Side chains at the interface between an antibody Fv and HPr

The starting design was an antibody Fv, a heavy and a light variable domain, for which the prediction found no reliable position on the target. That target was the phosphocarrier protein HPr from the Terrabacteria group.

Target sequence: MPEARVILKNPSGLHARPAAVFVQAANGFTADIILQRDGKEANGKSILAVMGLGAKCGTELVIRAEGEDADQALVTLVELVQAGLGEAS

Starting design: VH: EVQLVQSGAEVKKPGSSVKVSCKASGGTFRDLYVSWVRQAPGQGLEWMGGIATTIGTANYAQKFQGRVTITADESTSTAYMELSSLRSEDTAVYYCARSYLDSEVLSISWGQGTLVTVSS VL: NFMLTQPHSVSESPGKTVTISCTRSSGDIGLFPVYWYQQRPGSAPTTVIYRNDERPSGVPDRFSGSIDSSSNSASLTISGLKTEDEADYYCQSREGFKLIYVFGGGTKLTVL

Predicted complex (target, then binder):
Amino acid sequence: MPEARVILKNPSGLHARPAAVFVQAANGFTADIILQRDGKEANGKSILAVMGLGAKCGTELVIRAEGEDADQALVTLVELVQAGLGEAS
Amino acid sequence: EVQLVQSGAEVKKPGSSVKVSCKASGGTFRDLYVSWVRQAPGQGLEWMGGIATTIGTANYAQKFQGRVTITADESTSTAYMELSSLRSEDTAVYYCARSYLDSEVLSISWGQGTLVTVSS
Amino acid sequence: NFMLTQPHSVSESPGKTVTISCTRSSGDIGLFPVYWYQQRPGSAPTTVIYRNDERPSGVPDRFSGSIDSSSNSASLTISGLKTEDEADYYCQSREGFKLIYVFGGGTKLTVL
Repeated sequence: MPEARVILKNPSGLHARPAAVFVQAANGFTADIILQRDGKEANGKSILAVMGLGAKCGTELVIRAEGEDADQALVTLVELVQAGLGEAS
Repeated sequence: EVQLVQSGAEVKKPGSSVKVSCKASGGTFRDLYVSWVRQAPGQGLEWMGGIATTIGTANYAQKFQGRVTITADESTSTAYMELSSLRSEDTAVYYCARSYLDSEVLSISWGQGTLVTVSS
Repeated sequence: NFMLTQPHSVSESPGKTVTISCTRSSGDIGLFPVYWYQQRPGSAPTTVIYRNDERPSGVPDRFSGSIDSSSNSASLTISGLKTEDEADYYCQSREGFKLIYVFGGGTKLTVL
């Protein structure tokens, strides 16, 4: 199962609009997307689950993907986080 | 730090194929995305495609779809780009470039370039 | 498809500051990382900015990157210009959710 570690750089972390950006992107892929933070897991396609991780700026996440387009999903989601999930810093 | 070393210059005839290699050395061959970029004489940089080295899935620019094949060999830490049905306008320097699948801070590395000359 | 538009050339004197723009024709410039590459004549490109505003190890802090959502553009700013900064500069970004990358047309920086 492909995975990547990312660190949230945007001020709000995984709240409100940044979480929505992540979830919208994840739903563009057929792969299953799992976010992990300190042993907690979230369905990366569920806005409530993603926000429920409570991840803030500076938090390290693991993104896991499984499916036909898992590579594309992983690169896309990593790049979105690295760009700040649409939020200026 | 990972270094990218490409195969040497090639002279090819129209209609033939070329296969350029890009070997990662001086570090670990990790879950990376390797891009192939070309530059015709006096022109800008043009993205051709890339490959995620873990799963081996390649993506191509529409312009090159059907003519380019990008592969990776984990055992030799080498990525390849093969361009078929060569024409004179394919004369260019071909670069490989490494980018990351995660947020660890590493510089994006470029290979030294491979000149491919297509002439009759 | 989208385009990244850069000025064809810019020039400025040593010690001064130059800014090179990179305007995205469609889609939000802020959604995906913008990279900046420097290419000196006869050499391979090197990365001077990644992830919009971060510098690789060894790149001087006089190189900086920024995003302007209102103009849908990225900028590379080089302060304290040196003659060694004379080069071609390219921005790069990606199309939406496809793994398709696009370079800007390039900007020739002359240091006079």

All structures and effects described here came from a structure prediction model, and real binding may differ. Residues are numbered sequentially along each chain. Each mutant was made from the best design so far, called the template, and compared with it.

Light Y35Q replaced an aromatic residue in CDR-L1 with a smaller amide. Since the template had no settled position, light Tyr35 had no assignable partners. With this mutation, the binder was predicted to bind less avidly. The mutant could not be placed either, so no contacts explained the loss.

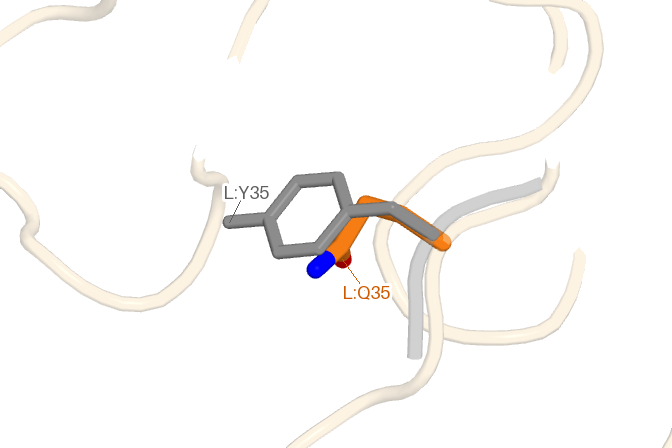
Light Y35Q, with the old binder laid onto the new pose, the old side chain gray and the new one orange; target residues, blue in the close-ups, are too distant to appear here. In every panel, a dashed line is a polar contact in that particular model; the text follows the consensus of the predictions, so the two can differ.

Light F32Y added a hydroxyl to Phe32 in the same loop, whose partners were also unknown. For this mutant, predicted affinity fell relative to the template. Its placement remained uncertain, and the phenylalanine was kept.

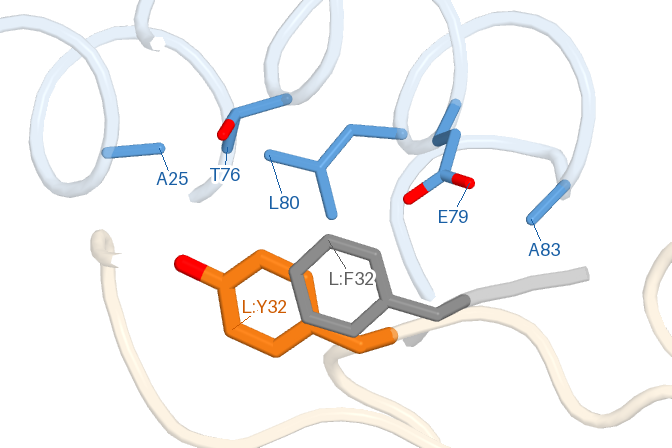
Light F32Y, with target Ala25, Thr76, Glu79, Leu80 and Ala83.

Light R94L exchanged the positive Arg94 of CDR-L3, as yet without defined contacts, for a hydrophobic residue. Its computed effect was to weaken binding. The charge may have mattered, but there was no dependable complex to show how.

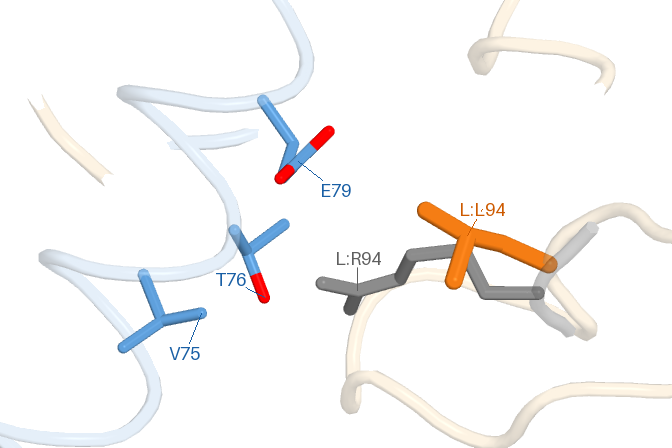
Light R94L, with target Val75, Thr76 and Glu79.

Heavy A52N put a larger, polar side chain in place of Ala52 in CDR-H2, another residue with no known partner. The modelled hold on the target became looser. No clear binding mode emerged, and the alanine stayed.

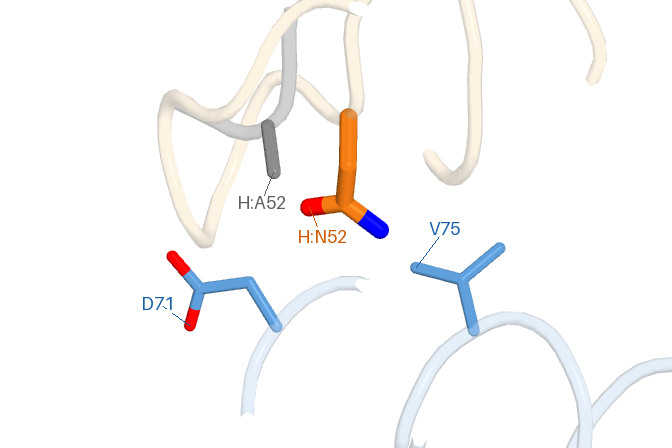
Heavy A52N, with target Asp71 and Val75.

Light P33I replaced Pro33 of CDR-L1, whose contacts were undefined, with a branched aliphatic residue. With isoleucine there, the binder was expected to bind less avidly. It still lacked a settled position, so simply removing the proline's constraint on the backbone appeared not to help.

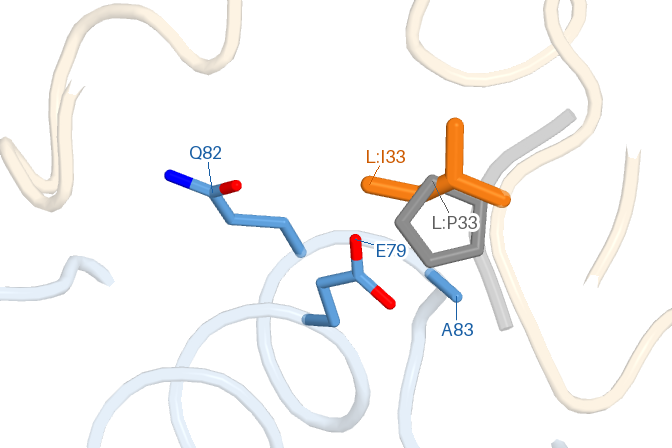
Light P33I, with target Glu79, Gln82 and Ala83.

Light F32L kept position 32 hydrophobic but removed its ring, which still had no assigned partners. Predicted affinity dropped, and the complex stayed uncertain. Since tyrosine had also done worse, the position seemed to prefer a plain aromatic ring.

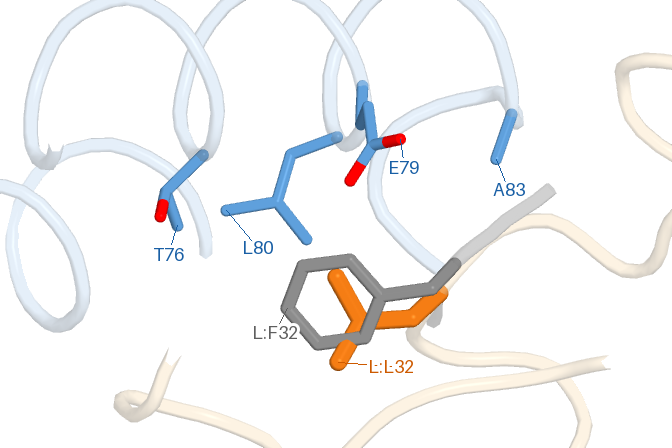
Light F32L, with target Thr76, Glu79, Leu80 and Ala83.

Light P33N put a small polar amide in place of the unplaced proline of CDR-L1. This weakened binding in the prediction. Again there was no trustworthy arrangement to interpret, and the starting design remained the template.

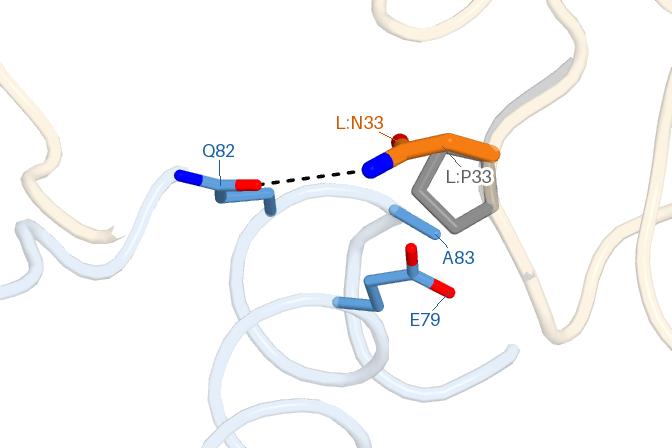
Light P33N, with target Glu79, Gln82 and Ala83.

Light P33F replaced that same proline with an aromatic residue. The predicted hold became tighter, and the Fv now took a definite position against the target's C-terminal helix. Light Phe33 lay against target Glu79, Gln82 and Ala83 and made a backbone hydrogen bond to that glutamate. Isoleucine and asparagine would also have freed the backbone, so the gain probably depended on the fit of a flat, wholly nonpolar ring against the helix. This mutant became the template.

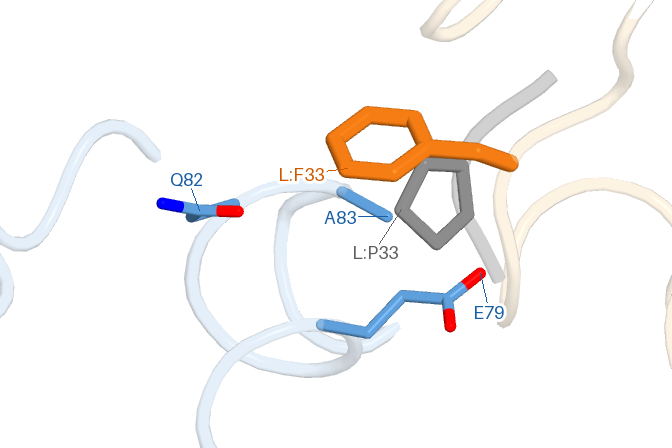
Light P33F, with target Glu79, Gln82 and Ala83.

Heavy D102F changed Asp102 of CDR-H3, which had no consistent contact with the target. With phenylalanine there, the binder was predicted to bind far more avidly. The ring rested on target Val75 and Val78, and heavy Glu104 gained a salt bridge to target Lys9. Meanwhile heavy Ala52, light Phe97 and light Leu99 lost touch with target Asp71, Gln24 and Gln72, respectively. Covering the valines, a nonpolar patch poorly suited to a carboxylate, probably helped outweigh those losses. The mutation was carried forward.

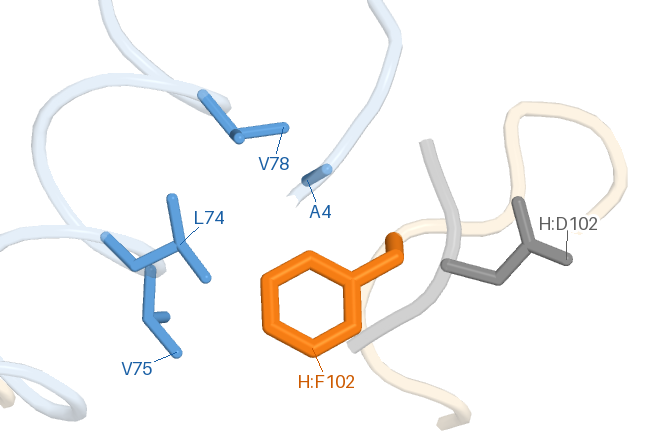
Heavy D102F, with target Ala4, Leu74, Val75 and Val78.

Light R94D reversed the charge of Arg94, which in this template made a hydrogen bond to target Thr76 and a salt bridge to target Glu79. For this mutant, computed affinity fell sharply, and the Fv could no longer be placed reliably. Aspartate could not preserve the salt bridge and may have been repelled by the glutamate.

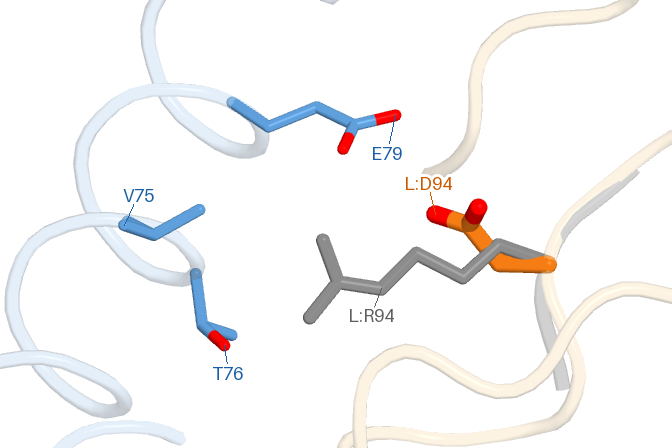
Light R94D, laid onto the earlier design's pose, with target Val75, Thr76 and Glu79.

Light L31K introduced a charge at Leu31 of CDR-L1, which had rested against target Leu80. The predicted effect was to weaken binding greatly, leaving no well-defined complex. A contact between leucines buries nonpolar surface, and lysine would probably have paid heavily to shed water in the same place.

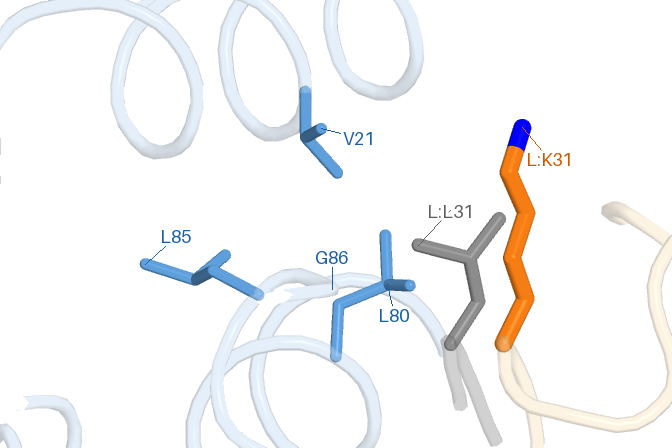
Light L31K, with target Val21, Leu80, Leu85 and Gly86.

Heavy F102E put an acid in place of the ring covering target Val75 and Val78. The modelled hold became much looser. Heavy Glu102 found no lasting partner, and the salt bridge between heavy Glu104 and target Lys9 disappeared. Despite its longer reach, glutamate seemed as unsuited to this patch as aspartate.

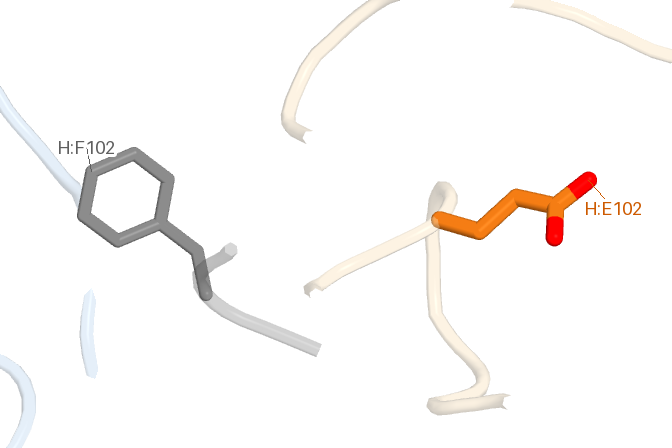
Heavy F102E, with the old binder laid onto the new pose and no target residue near enough to draw.

Light R94Q substituted a neutral polar residue for the arginine that engaged target Thr76 and Glu79. With glutamine, the binder was expected to bind far less avidly, and its position became uncertain. Leucine, aspartate and glutamine had now all fared worse than arginine, suggesting that the site needed its positive charge, its reach or both.

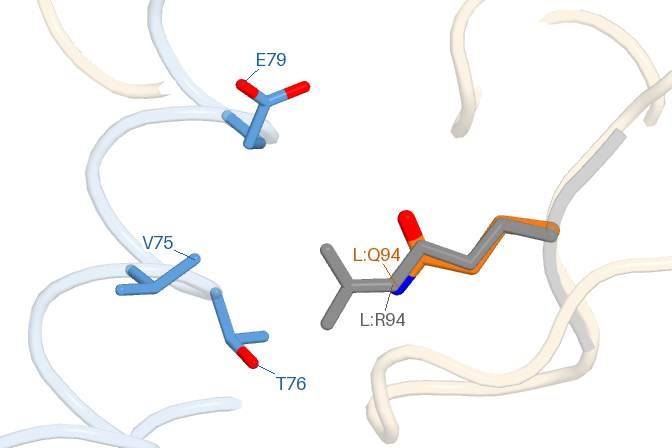
Light R94Q, with target Val75, Thr76 and Glu79.

Heavy E104A trimmed Glu104 of CDR-H3, the salt bridge partner of target Lys9. Predicted affinity stayed about level, although the alanine made no persistent contact. This bridge apparently contributed little, as can happen when the attraction between charges only repays the cost of taking them from water. The template kept its glutamate.

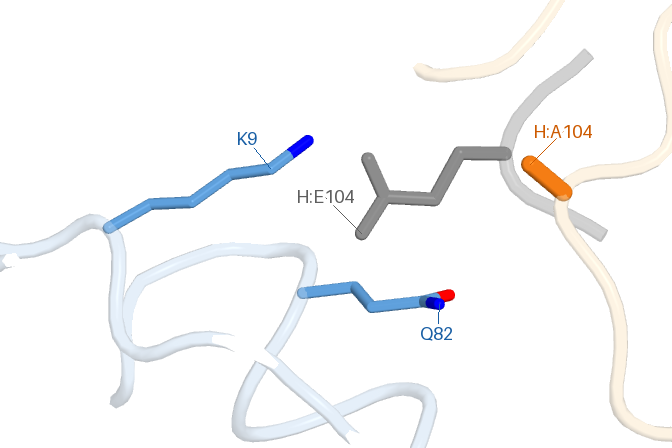
Heavy E104A, with target Lys9 and Gln82.

Light G96P replaced the flexible Gly96 of CDR-L3, which had no regular contact with the target. Its computed effect was to strengthen binding. The proline only grazed target Phe29 and Thr76. Elsewhere, heavy Phe102 gained a backbone hydrogen bond to target Gln82, heavy Glu104 settled against that same glutamine, and light Phe97 lost a backbone hydrogen bond to target Thr76. With so little direct contact, the proline may have acted by stiffening its loop and adjusting how the Fv sat. This mutant became the template.

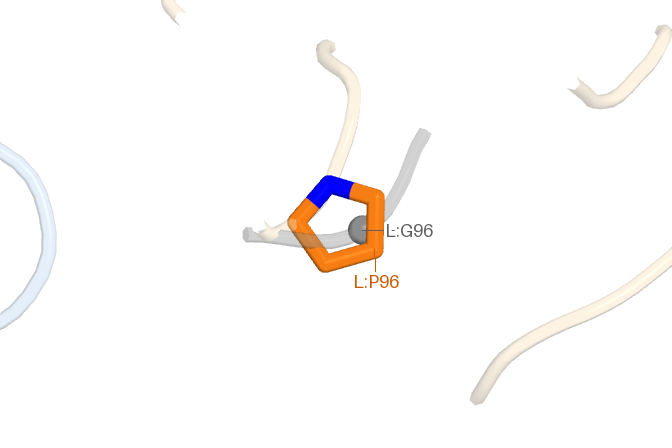
Light G96P, with no target residue near enough to draw.

Heavy F102D restored the starting aspartate, removing a phenylalanine that now touched target Ala4, Val75 and Val78 and made a backbone hydrogen bond to target Gln82. The predicted hold loosened. The aspartate had no stable contact, heavy Glu104 parted from target Lys9 and Gln82, and light Arg51 lost its hydrogen bond to target Gln82. The ring seemed both to cover the hydrophobic patch and to steady the polar contacts nearby.

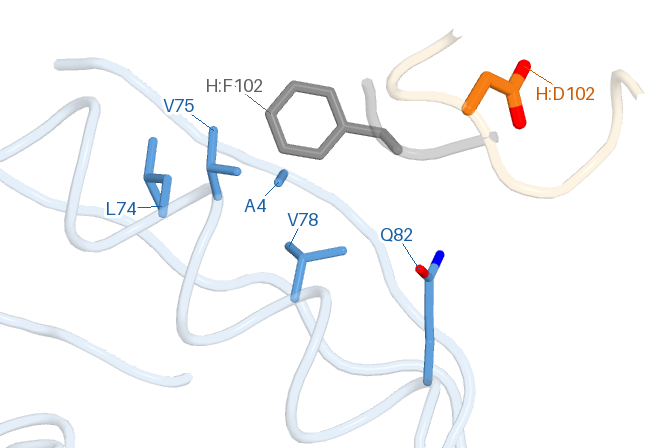
Heavy F102D, with target Ala4, Leu74, Val75, Val78 and Gln82.

Light F33Y added a hydroxyl to the ring lying on target Glu79, Gln82 and Ala83. With tyrosine, the binder was predicted to bind far less avidly. Yet light Tyr33 kept those contacts and the backbone hydrogen bond to target Glu79. It even added a hydrogen bond to the backbone of target Gln82, while light Arg51 lost its own bond to that residue. The hydroxyl may have been costly to accommodate, but the contacts did not explain so large a loss.

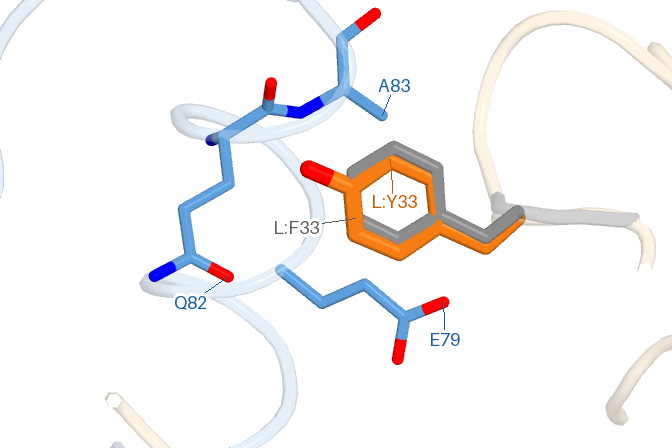
Light F33Y, with target Glu79, Gln82 and Ala83.

Light L99F enlarged Leu99 of CDR-L3, which sat against target Val75. For this mutant, predicted affinity fell steeply. The phenylalanine still touched the valine, but target Gln82 lost its hydrogen bonds with heavy Phe102 and light Arg51 and its contact with heavy Glu104. The extra bulk probably shifted the Fv enough to disturb the fit farther along the helix, and the leucine was kept.

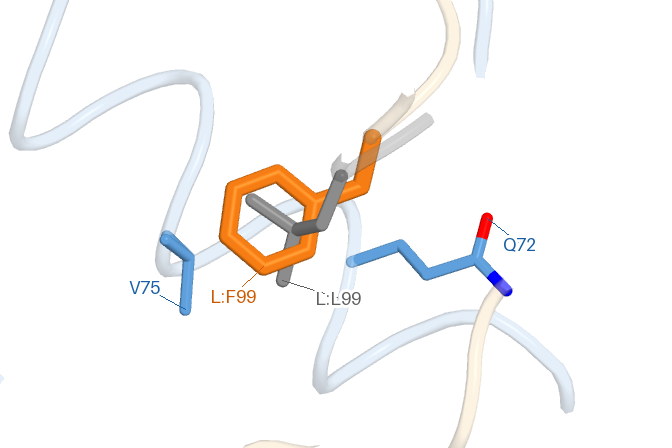
Light L99F, with target Gln72 and Val75.

The best design of the series was light P33F + heavy D102F + light G96P. It had a confidently modelled interface and was predicted to bind far better than the start.

Final design: VH: EVQLVQSGAEVKKPGSSVKVSCKASGGTFRDLYVSWVRQAPGQGLEWMGGIATTIGTANYAQKFQGRVTITADESTSTAYMELSSLRSEDTAVYYCARSYLFSEVLSISWGQGTLVTVSS VL: NFMLTQPHSVSESPGKTVTISCTRSSGDIGLFFVYWYQQRPGSAPTTVIYRNDERPSGVPDRFSGSIDSSSNSASLTISGLKTEDEADYYCQSREPFKLIYVFGGGTKLTVL

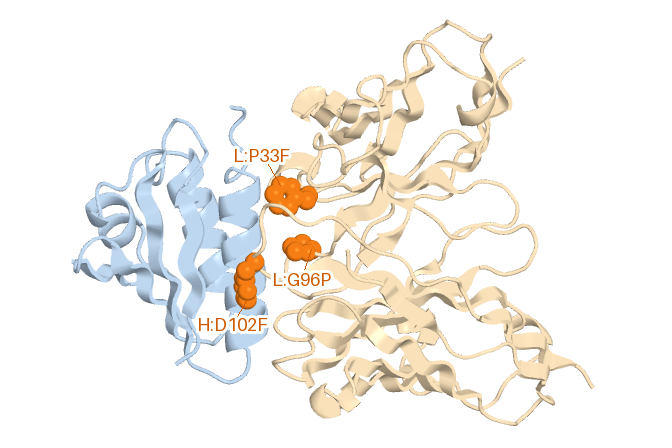
The whole final complex, with the target pale blue, the binder pale orange and the side chains that differ from the start as orange spheres.

Taken together, the predictions favored a binder that covered the target helix from Asp71 to Ala83 with well-fitted nonpolar side chains. The best supported were phenylalanine at heavy 102 over target Ala4, Val75 and Val78, phenylalanine at light 33 against target Glu79, Gln82 and Ala83, leucine at light 31 and phenylalanine at light 32 around target Leu80, and leucine at light 99 on target Val75. They also favored arginine at light 94, paired with target Thr76 and Glu79, and proline at light 96, probably for loop shape. The salt bridge from heavy 104 to target Lys9 appeared dispensable. The changes to avoid, by these predictions, were acids at heavy 102, lysine at light 31, loss of the arginine at light 94, hydroxyls on the rings at light 32 and 33, and a bulky ring at light 99.